# A minibinder against a plant UBC core domain protein

The starting design was a 76-residue minibinder that laid its β-sheet against the N-terminal segment and adjoining helix of its target, a UBC core domain-containing protein from flowering plants (Mesangiospermae). All structures and binding changes described here were computed, not measured.

Target sequence: MTLGSGGSSVVVPRNFRLLEELERGEKGIGDGTVSYGMDDGDDIYMRSWTGTIIGPHNTVHEGRIYQLKLFCDKDYPEKPPSVRFHSRINMTCVNHETGVVEPKKFGLLANWQREYTMEDILTQLKKEMAAPHNRKLVQPPEGTYF

Starting design: GVRRVDAEFEYNGRITIKALLETERNGATYAYVRVDLSGRPYYFLLRRTPDGTILYNLDDDDPEAQAALRLLRAAQ

This is the structural model for those sequences.
Amino acid sequence: MTLGSGGSSVVVPRNFRLLEELERGEKGIGDGTVSYGMDDGDDIYMRSWTGTIIGPHNTVHEGRIYQLKLFCDKDYPEKPPSVRFHSRINMTCVNHETGVVEPKKFGLLANWQREYTMEDILTQLKKEMAAPHNRKLVQPPEGTYF
Amino acid sequence: GVRRVDAEFEYNGRITIKALLETERNGATYAYVRVDLSGRPYYFLLRRTPDGTILYNLDDDDPEAQAALRLLRAAQ
Repeated sequence: MTLGSGGSSVVVPRNFRLLEELERGEKGIGDGTVSYGMDDGDDIYMRSWTGTIIGPHNTVHEGRIYQLKLFCDKDYPEKPPSVRFHSRINMTCVNHETGVVEPKKFGLLANWQREYTMEDILTQLKKEMAAPHNRKLVQPPEGTYF
Repeated sequence: GVRRVDAEFEYNGRITIKALLETERNGATYAYVRVDLSGRPYYFLLRRTPDGTILYNLDDDDPEAQAALRLLRAAQ
């Protein structure tokens, strides 16, 4: 139930948006195959986050648990977070030397809009793992890191 | 003047924002608001005009926001 006049927009500051995302991550997302949390609960700037993706069925990624780092700089959410895999992965949008998700090769980051979230990023990365161009790529050994 | 209120509204259909104190200033309504997230309270300044609603951090450097916040805090 809303108390305001209908049709009013609401603009929230960066930290409100990150608190909203923090609560979403804590309550659990969908089937649990993507998740994320803040690295330091005492960081008032809420910059550093860790995400997890469980590799989708019917791919070479199946059953693997991928850890990612997301960094929400001062200009988030006007600009996307920086995203990198910590767990090694061979995937077309991921730099093979650094684990960085290259914005030019990943549509959400290439065409970022402020309404997109860390959940959207992780969910789409999982979806990309199952894409035809990624699903059968030879993978580095499980449990190796960039 | 500052008035004590007990009003709630939802943001994005799931986050409840509770207004605790309100005042009017220069054609806008300002409210000291509380949001409970993950079992913790967070406080913001809310500004409402006919054009829309803006939430500010309590340390925002907007002079009008700070003037309104000073009035609201003095009434606590």

On the binder's fifth strand, Thr53 and Leu55 formed backbone hydrogen bonds with the target's Ser9–Val11 stretch. Binder Tyr11, Ile15, Ile17, Val35, Phe44 and Leu55 surrounded target Phe16, while binder Leu37 and Tyr42 covered target Leu19. Around this hydrophobic center, binder Asn12, Arg14 and Ser38 met the target helix's acidic Glu20, Glu23 and Glu26, and binder Asn57 hydrogen-bonded to target Asn15.

Each trial made two replacements in the best binder so far, called the parent. They were carried forward only where stated.

## Trial 1: positions 12 and 48

With tyrosine in place of Asn12 and phenylalanine in place of Arg48, the binder was predicted to be far inferior to the parent. Loop residue 12 traded its hydrogen bond to target Glu20 for contact with Met1 and Thr2. The pose shifted, and binder Arg14 also lost Glu20, so poorer pairing with that acid may have contributed. Position 48 had no stable target contact before or after.

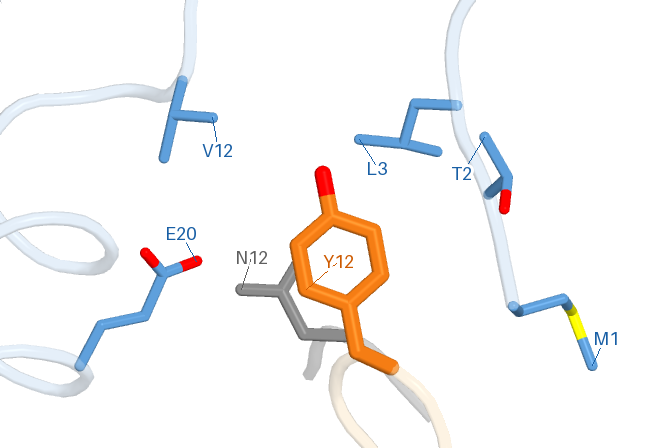
Tyrosine (new, orange) in place of Asn12 (old, gray, overlaid on the new pose), with target Met1, Thr2 and Glu20 (blue). Throughout, dashed lines are the polar contacts of just the one model drawn; the text counts only contacts that most of the models share.

## Trial 2: positions 42 and 55

Leucine in place of Tyr42 and arginine in place of Leu55 rendered the binder far less potent in the prediction. No reliable pose emerged. In the parent, Leu55 lay against target Val12 and Phe16, a nonpolar surface that would probably accommodate a charge poorly.

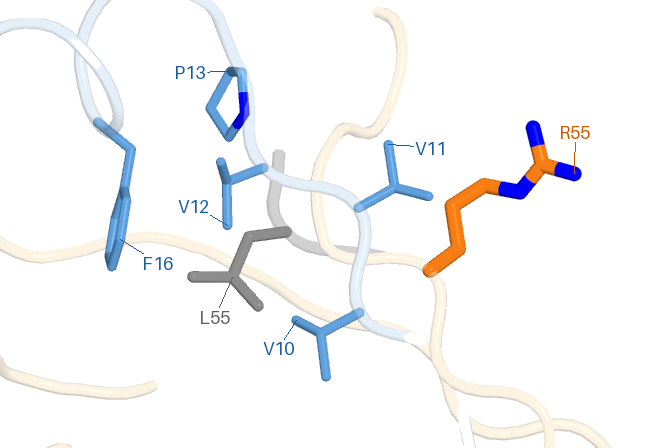
Arginine in place of Leu55, overlaid on the parent's pose, with target Val11, Val12 and Phe16.

## Trial 3: positions 12 and 57

Given lysine in place of Asn12 and phenylalanine in place of Asn57, the binder was expected to bind less tightly. Lys12 formed a salt bridge with target Glu20. Phe57 touched target Asn15, Phe16 and Met46, but the hydrogen bond to Asn15 disappeared and the pose moved, which may have outweighed the new charge pair.

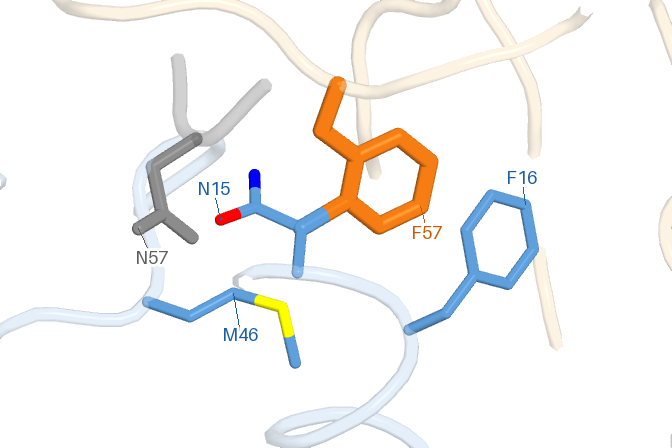
Phenylalanine in place of Asn57 in the new pose, with target Asn15, Phe16 and Met46.

## Trial 4: positions 7 and 57

In predicted binding, glutamate in place of Ala7 and tyrosine in place of Asn57 made the binder far inferior to the parent. Position 7 had no lasting target contact either way. Tyr57 lost the hydrogen bond to target Asn15 and lay against Arg14, Asn15, Tyr45 and Lys74. The pose shifted, perhaps to fit the larger ring, and binder Tyr11 left target Val10 and Val12.

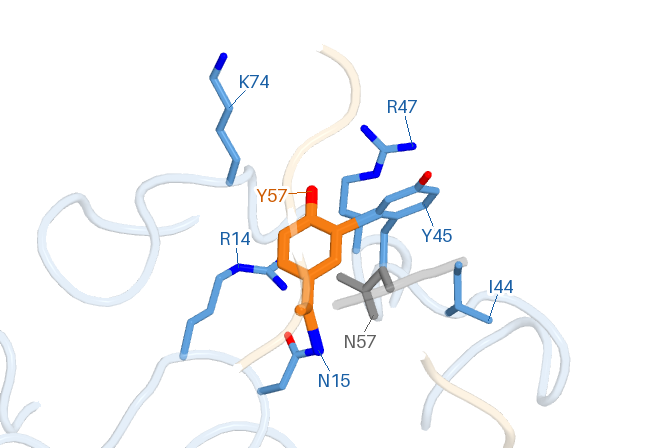
Tyrosine in place of Asn57 in the new pose, with target Arg14, Asn15, Tyr45 and Lys74.

## Trial 5: positions 11 and 55

With isoleucine in place of Tyr11 and arginine in place of Leu55, the target was predicted to be engaged far worse, with no dependable pose. Both original side chains had covered target Val12 and Phe16, so the pair probably disrupted the same hydrophobic patch from two strands.

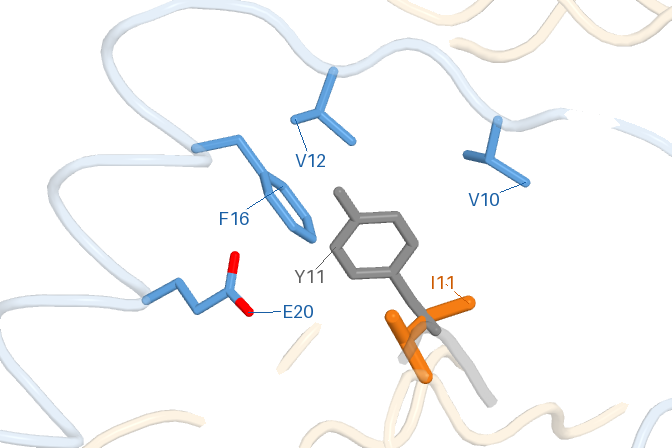
Isoleucine in place of Tyr11, overlaid on the parent's pose, with target Val10, Val12 and Phe16.

## Trial 6: positions 23 and 57

Isoleucine in place of Thr23 and phenylalanine in place of Asn57 were predicted to weaken binding greatly. Neither residue at position 23 held a target contact. Position 57 exchanged target Pro13 and Asn15 for Tyr45, and in the shifted pose binder Phe44 lost target Pro13 and Phe16. A ring in this loop may have unsettled the center of the interface.

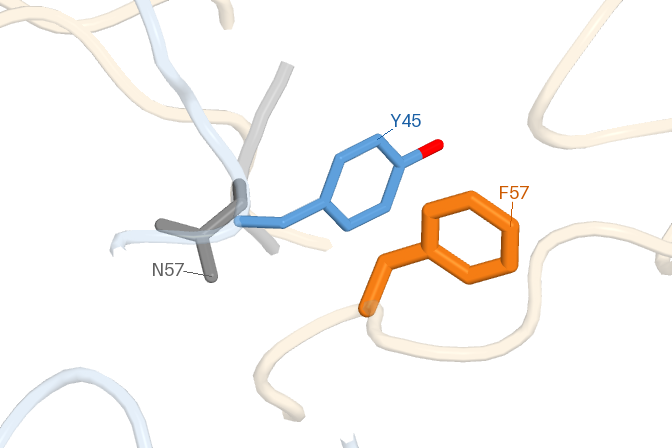
Phenylalanine in place of Asn57 in the new pose, with target Tyr45.

## Trial 7: positions 44 and 54

With serine in place of Phe44 and tyrosine in place of Ile54, the design was computed to be a far inferior binder. It adopted a different pose, with Ser44 hydrogen-bonded to target Asn15 and the backbone of target Ile44, and Tyr54 against target Met1. Serine was presumably too small and polar to replace the ring over target Pro13 and Phe16.

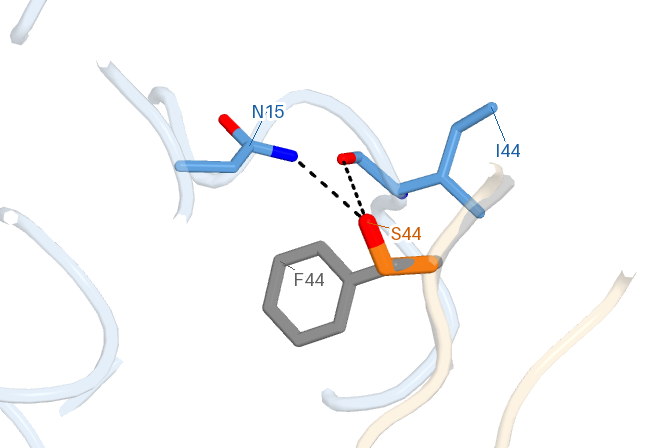
Serine in place of Phe44 in the new pose, with target Asn15 and Ile44.

## Trial 8: positions 17 and 44

Threonine in place of Ile17 and isoleucine in place of Phe44 left predicted potency far below the parent's. The binder could not be placed with confidence. Both replacements shrank side chains that had touched target Phe16, suggesting that close fit mattered as well as hydrophobicity.

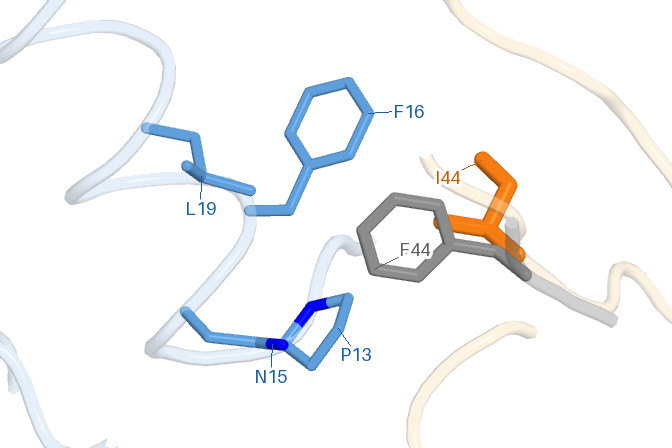
Isoleucine in place of Phe44, overlaid on the parent's pose, with target Pro13, Phe16 and Leu19.

## Trial 9: positions 37 and 55

Given lysine in place of Leu37 and proline in place of Leu55, the binder was expected to bind far less tightly. Its pose was uncertain. Proline lacks the backbone NH used in strand pairing and probably disturbed the link to target Val11, while lysine put a charge where leucine had covered target Leu19.

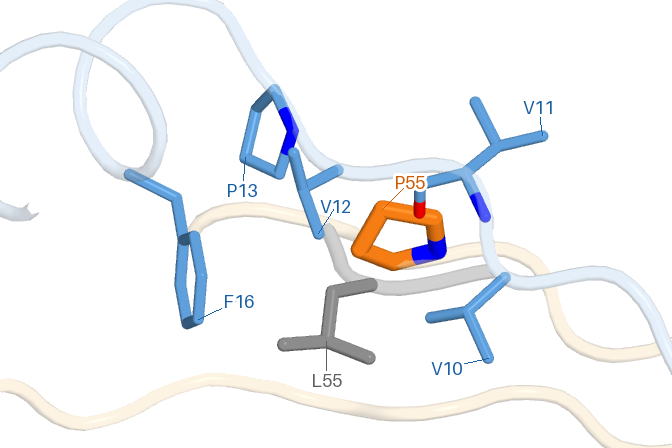
Proline in place of Leu55, overlaid on the parent's pose, with target Val11, Val12 and Phe16.

## Trial 10: positions 44 and 54

In modelled binding, asparagine in place of Phe44 and arginine in place of Ile54 made the design far inferior to the parent. No trustworthy pose was found. Ile54 had only grazed target Val11, so losing the ring against target Pro13 and Phe16 seemed the likelier cause, though it was not tested alone.

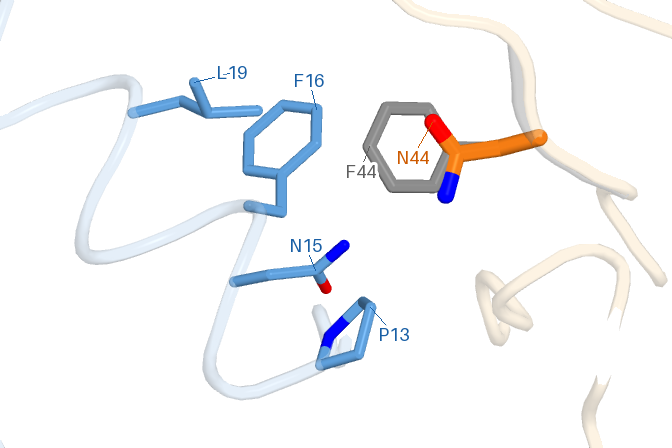
Asparagine in place of Phe44, overlaid on the parent's pose, with target Pro13, Asn15 and Phe16.

## Trial 11: positions 10 and 55

With aspartate in place of Glu10 and tyrosine in place of Leu55, predicted engagement was far worse, and the pose was unresolved. Glu10 had only brushed target Thr2. Tyrosine may have been too bulky for the space that leucine filled beside target Val12 and Phe16.

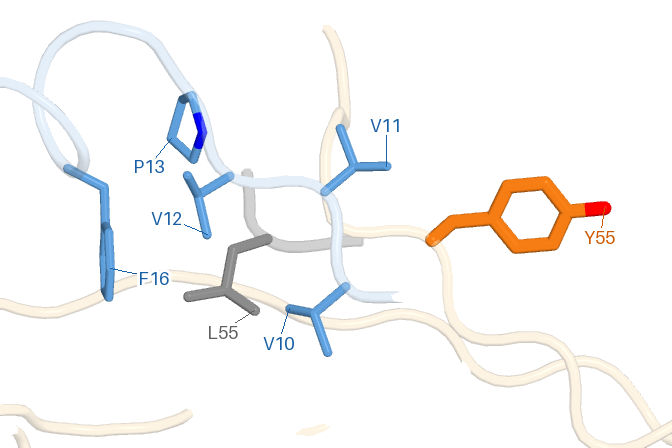
Tyrosine in place of Leu55, overlaid on the parent's pose, with target Val12, Pro13 and Phe16.

## Trial 12: positions 38 and 55

Lysine in place of Ser38 and glutamate in place of Leu55 were predicted to weaken binding sharply. In a shifted pose, Lys38 lay against target Lys27 instead of hydrogen-bonding to Glu26. Glu55 kept neither the strand pairing nor the hydrophobic contacts of leucine, suggesting that this site suited neither sign of charge.

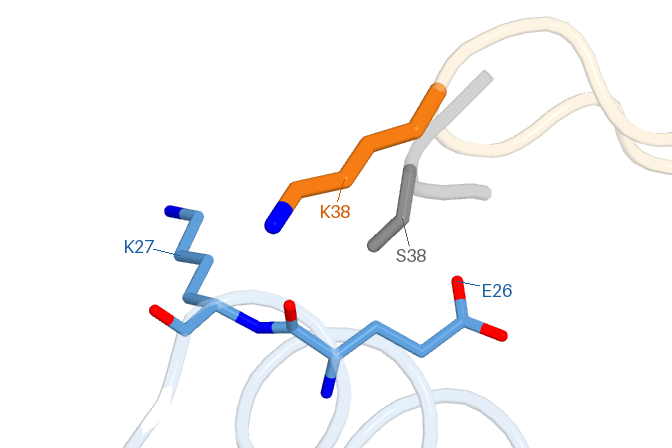
Lysine in place of Ser38 in the new pose, with target Glu26 and Lys27.

## Trial 13: positions 10 and 11

With leucine in place of Glu10 and lysine in place of Tyr11, the binder was predicted to be far inferior and had no convincing pose. A flexible, charged lysine was probably a poor substitute for the ring that had spanned target Val10, Val12 and Phe16.

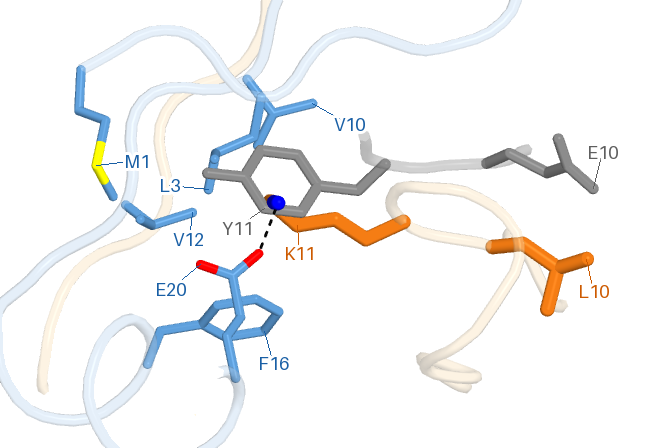
Leucine in place of Glu10 and lysine in place of Tyr11, with target Leu3, Val10, Val12 and Phe16.

## Trial 14: positions 8 and 53

Valine in place of both Glu8 and Thr53 left the binder about as potent as the parent in the prediction, and the parent was retained. Val53, similar in shape to threonine, kept the backbone bonds to target Ser9 and Val11 and added contact with Leu3. The threonine hydroxyl therefore appeared dispensable. Position 8 made no stable target contact in either design.

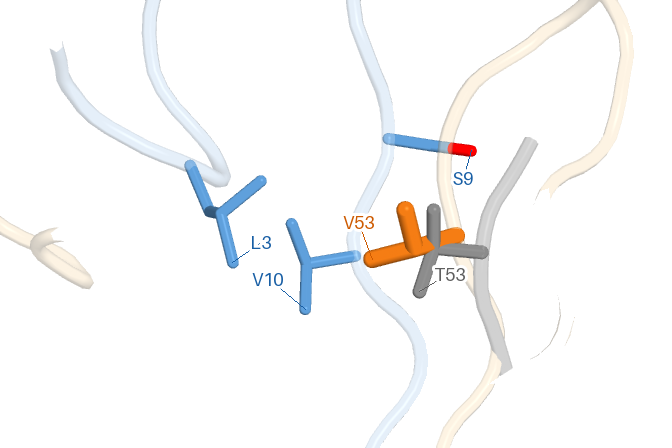
Valine in place of Thr53, with target Leu3, Ser9 and Val10.

## Trial 15: positions 38 and 48

Given tryptophan in place of Ser38 and tyrosine in place of Arg48, the binder was expected to bind far less tightly. Trp38 rested against target Leu22 and Glu26 without serine's hydrogen bond, while position 48 still lacked a regular partner on the target. The contacts did not readily explain so large a drop.

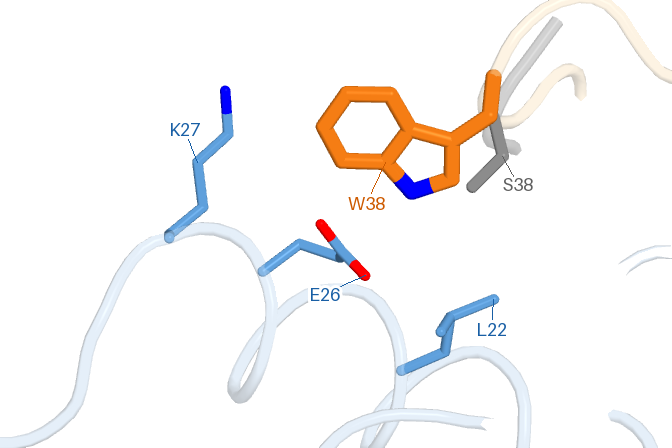
Tryptophan in place of Ser38 in the new pose, with target Leu22, Glu26 and Lys27.

## Trial 16: positions 42 and 52

In predicted binding, methionine in place of Tyr42 and glutamine in place of Gly52 made the binder superior to the parent, and both were carried forward. Met42 preserved hydrophobic contact with target Leu19, while Gln52 only skimmed target Ser8, Ser9 and Val11. These local changes explained little, but new contacts from binder Phe9 and Glu10 to target Met1 may have helped.

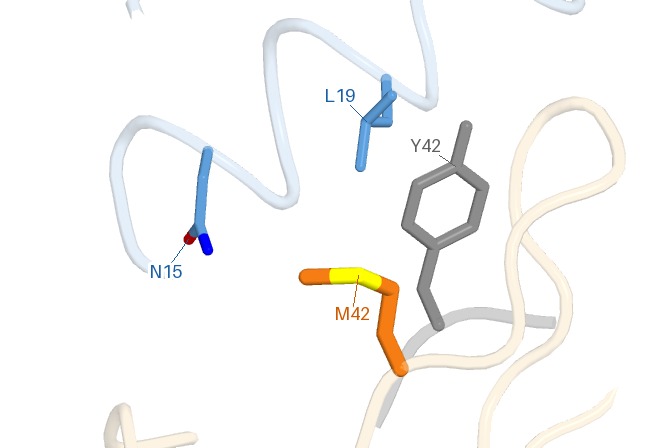
Methionine in place of Tyr42, with target Asn15 and Leu19.

## Trial 17: positions 12 and 57

With arginine in place of Asn12 and aspartate in place of Asn57, the target was predicted to be engaged better, and this variant became the parent. Arg12 turned a hydrogen bond with target Glu20 into a salt bridge. Asp57 stayed against target Pro13 and hydrogen-bonded to the backbone of Asn15, near the start of the helix, where exposed NH groups generally favor a negative charge. Either replacement could have contributed.

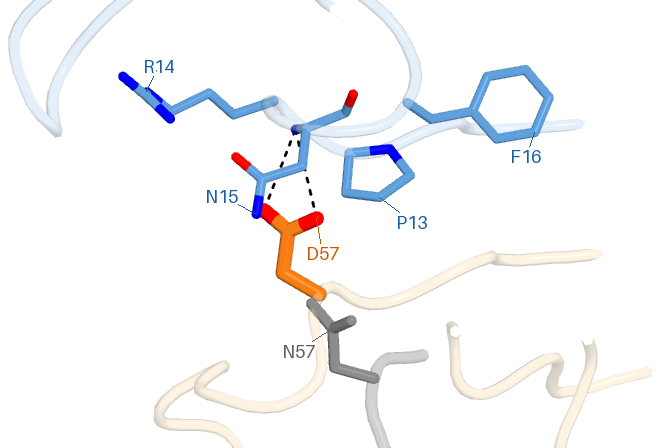
Aspartate in place of Asn57, with target Pro13, Arg14, Asn15 and Phe16.

## Trial 18: positions 54 and 57

Leucine in place of Ile54 and asparagine in place of Asp57 were predicted to weaken binding. Leu54 still touched target Val11, whereas Asn57 hydrogen-bonded to target Asn15 without aspartate's backbone contact. The pose shifted, and binder Glu10 lost its pairing with target Met1 and Leu3. This supported a role for aspartate without isolating it.

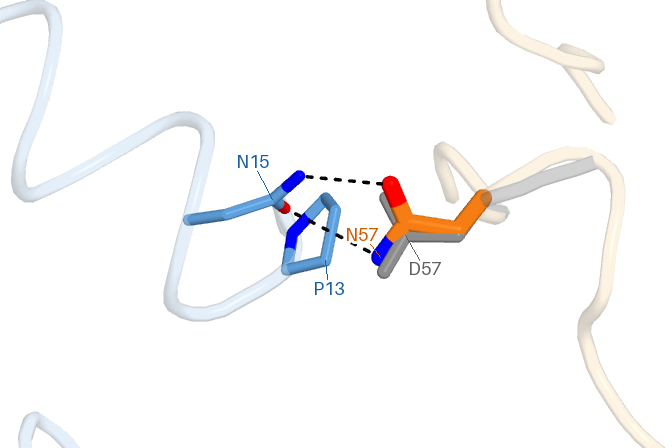
Asparagine in place of Asp57 in the new pose, with target Pro13 and Asn15.

## Trial 19: positions 42 and 46

With tyrosine in place of Met42 and methionine in place of Leu46, the design was predicted to be a superior binder, and both replacements were kept. Tyr42 retained contact with target Leu19 and Met46, while the binder's own residue 46 still only grazed target Leu3. The cause of the gain was unclear, although binder Tyr11 added contacts with target Leu3 and Glu20.

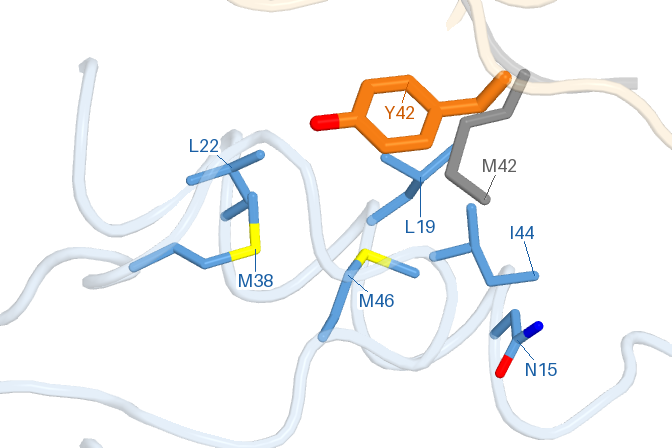
Tyrosine in place of Met42, with target Asn15, Leu19 and Met46.

## The final design

The trial 19 variant was the best overall, with a confidently modelled interface and far better predicted binding than the start. It carried arginine in place of Asn12, methionine in place of Leu46, glutamine in place of Gly52 and aspartate in place of Asn57. Position 42 had returned to tyrosine.

Final design: GVRRVDAEFEYRGRITIKALLETERNGATYAYVRVDLSGRPYYFLMRRTPDQTILYDLDDDDPEAQAALRLLRAAQ

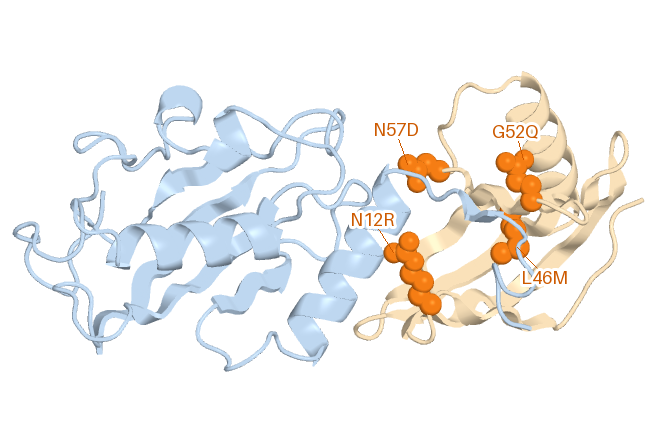
The final complex, with the target pale blue, the binder pale orange and the side chains that differ from the start as orange spheres.

## What this target wanted from a binder

Because replacements came in pairs, preferences at single positions remained inferences. The predictions favored a close hydrophobic fit around target Val12, Pro13 and Phe16, supplied by aromatic binder residues at 11 and 44 and leucine at 55. Every variant that altered one of these fared far worse. The best designs also paired their backbones at 53 and 55 with the target's N-terminal segment, with threonine or valine tolerated at 53, and covered target Leu19 with binder Leu37 and tyrosine or methionine at 42.

At the rim, the predictions favored binder Arg12 facing target Glu20, a small hydrogen-bonding Ser38 facing target Glu26, and Asp57 at the start of the target helix. They argued against charge, proline or a bulky ring at binder position 55, smaller residues at 44, large ones at 38 and aromatics at 57. Aromatics at 48 also appeared only in much poorer variants, although that position made no lasting contact with the target.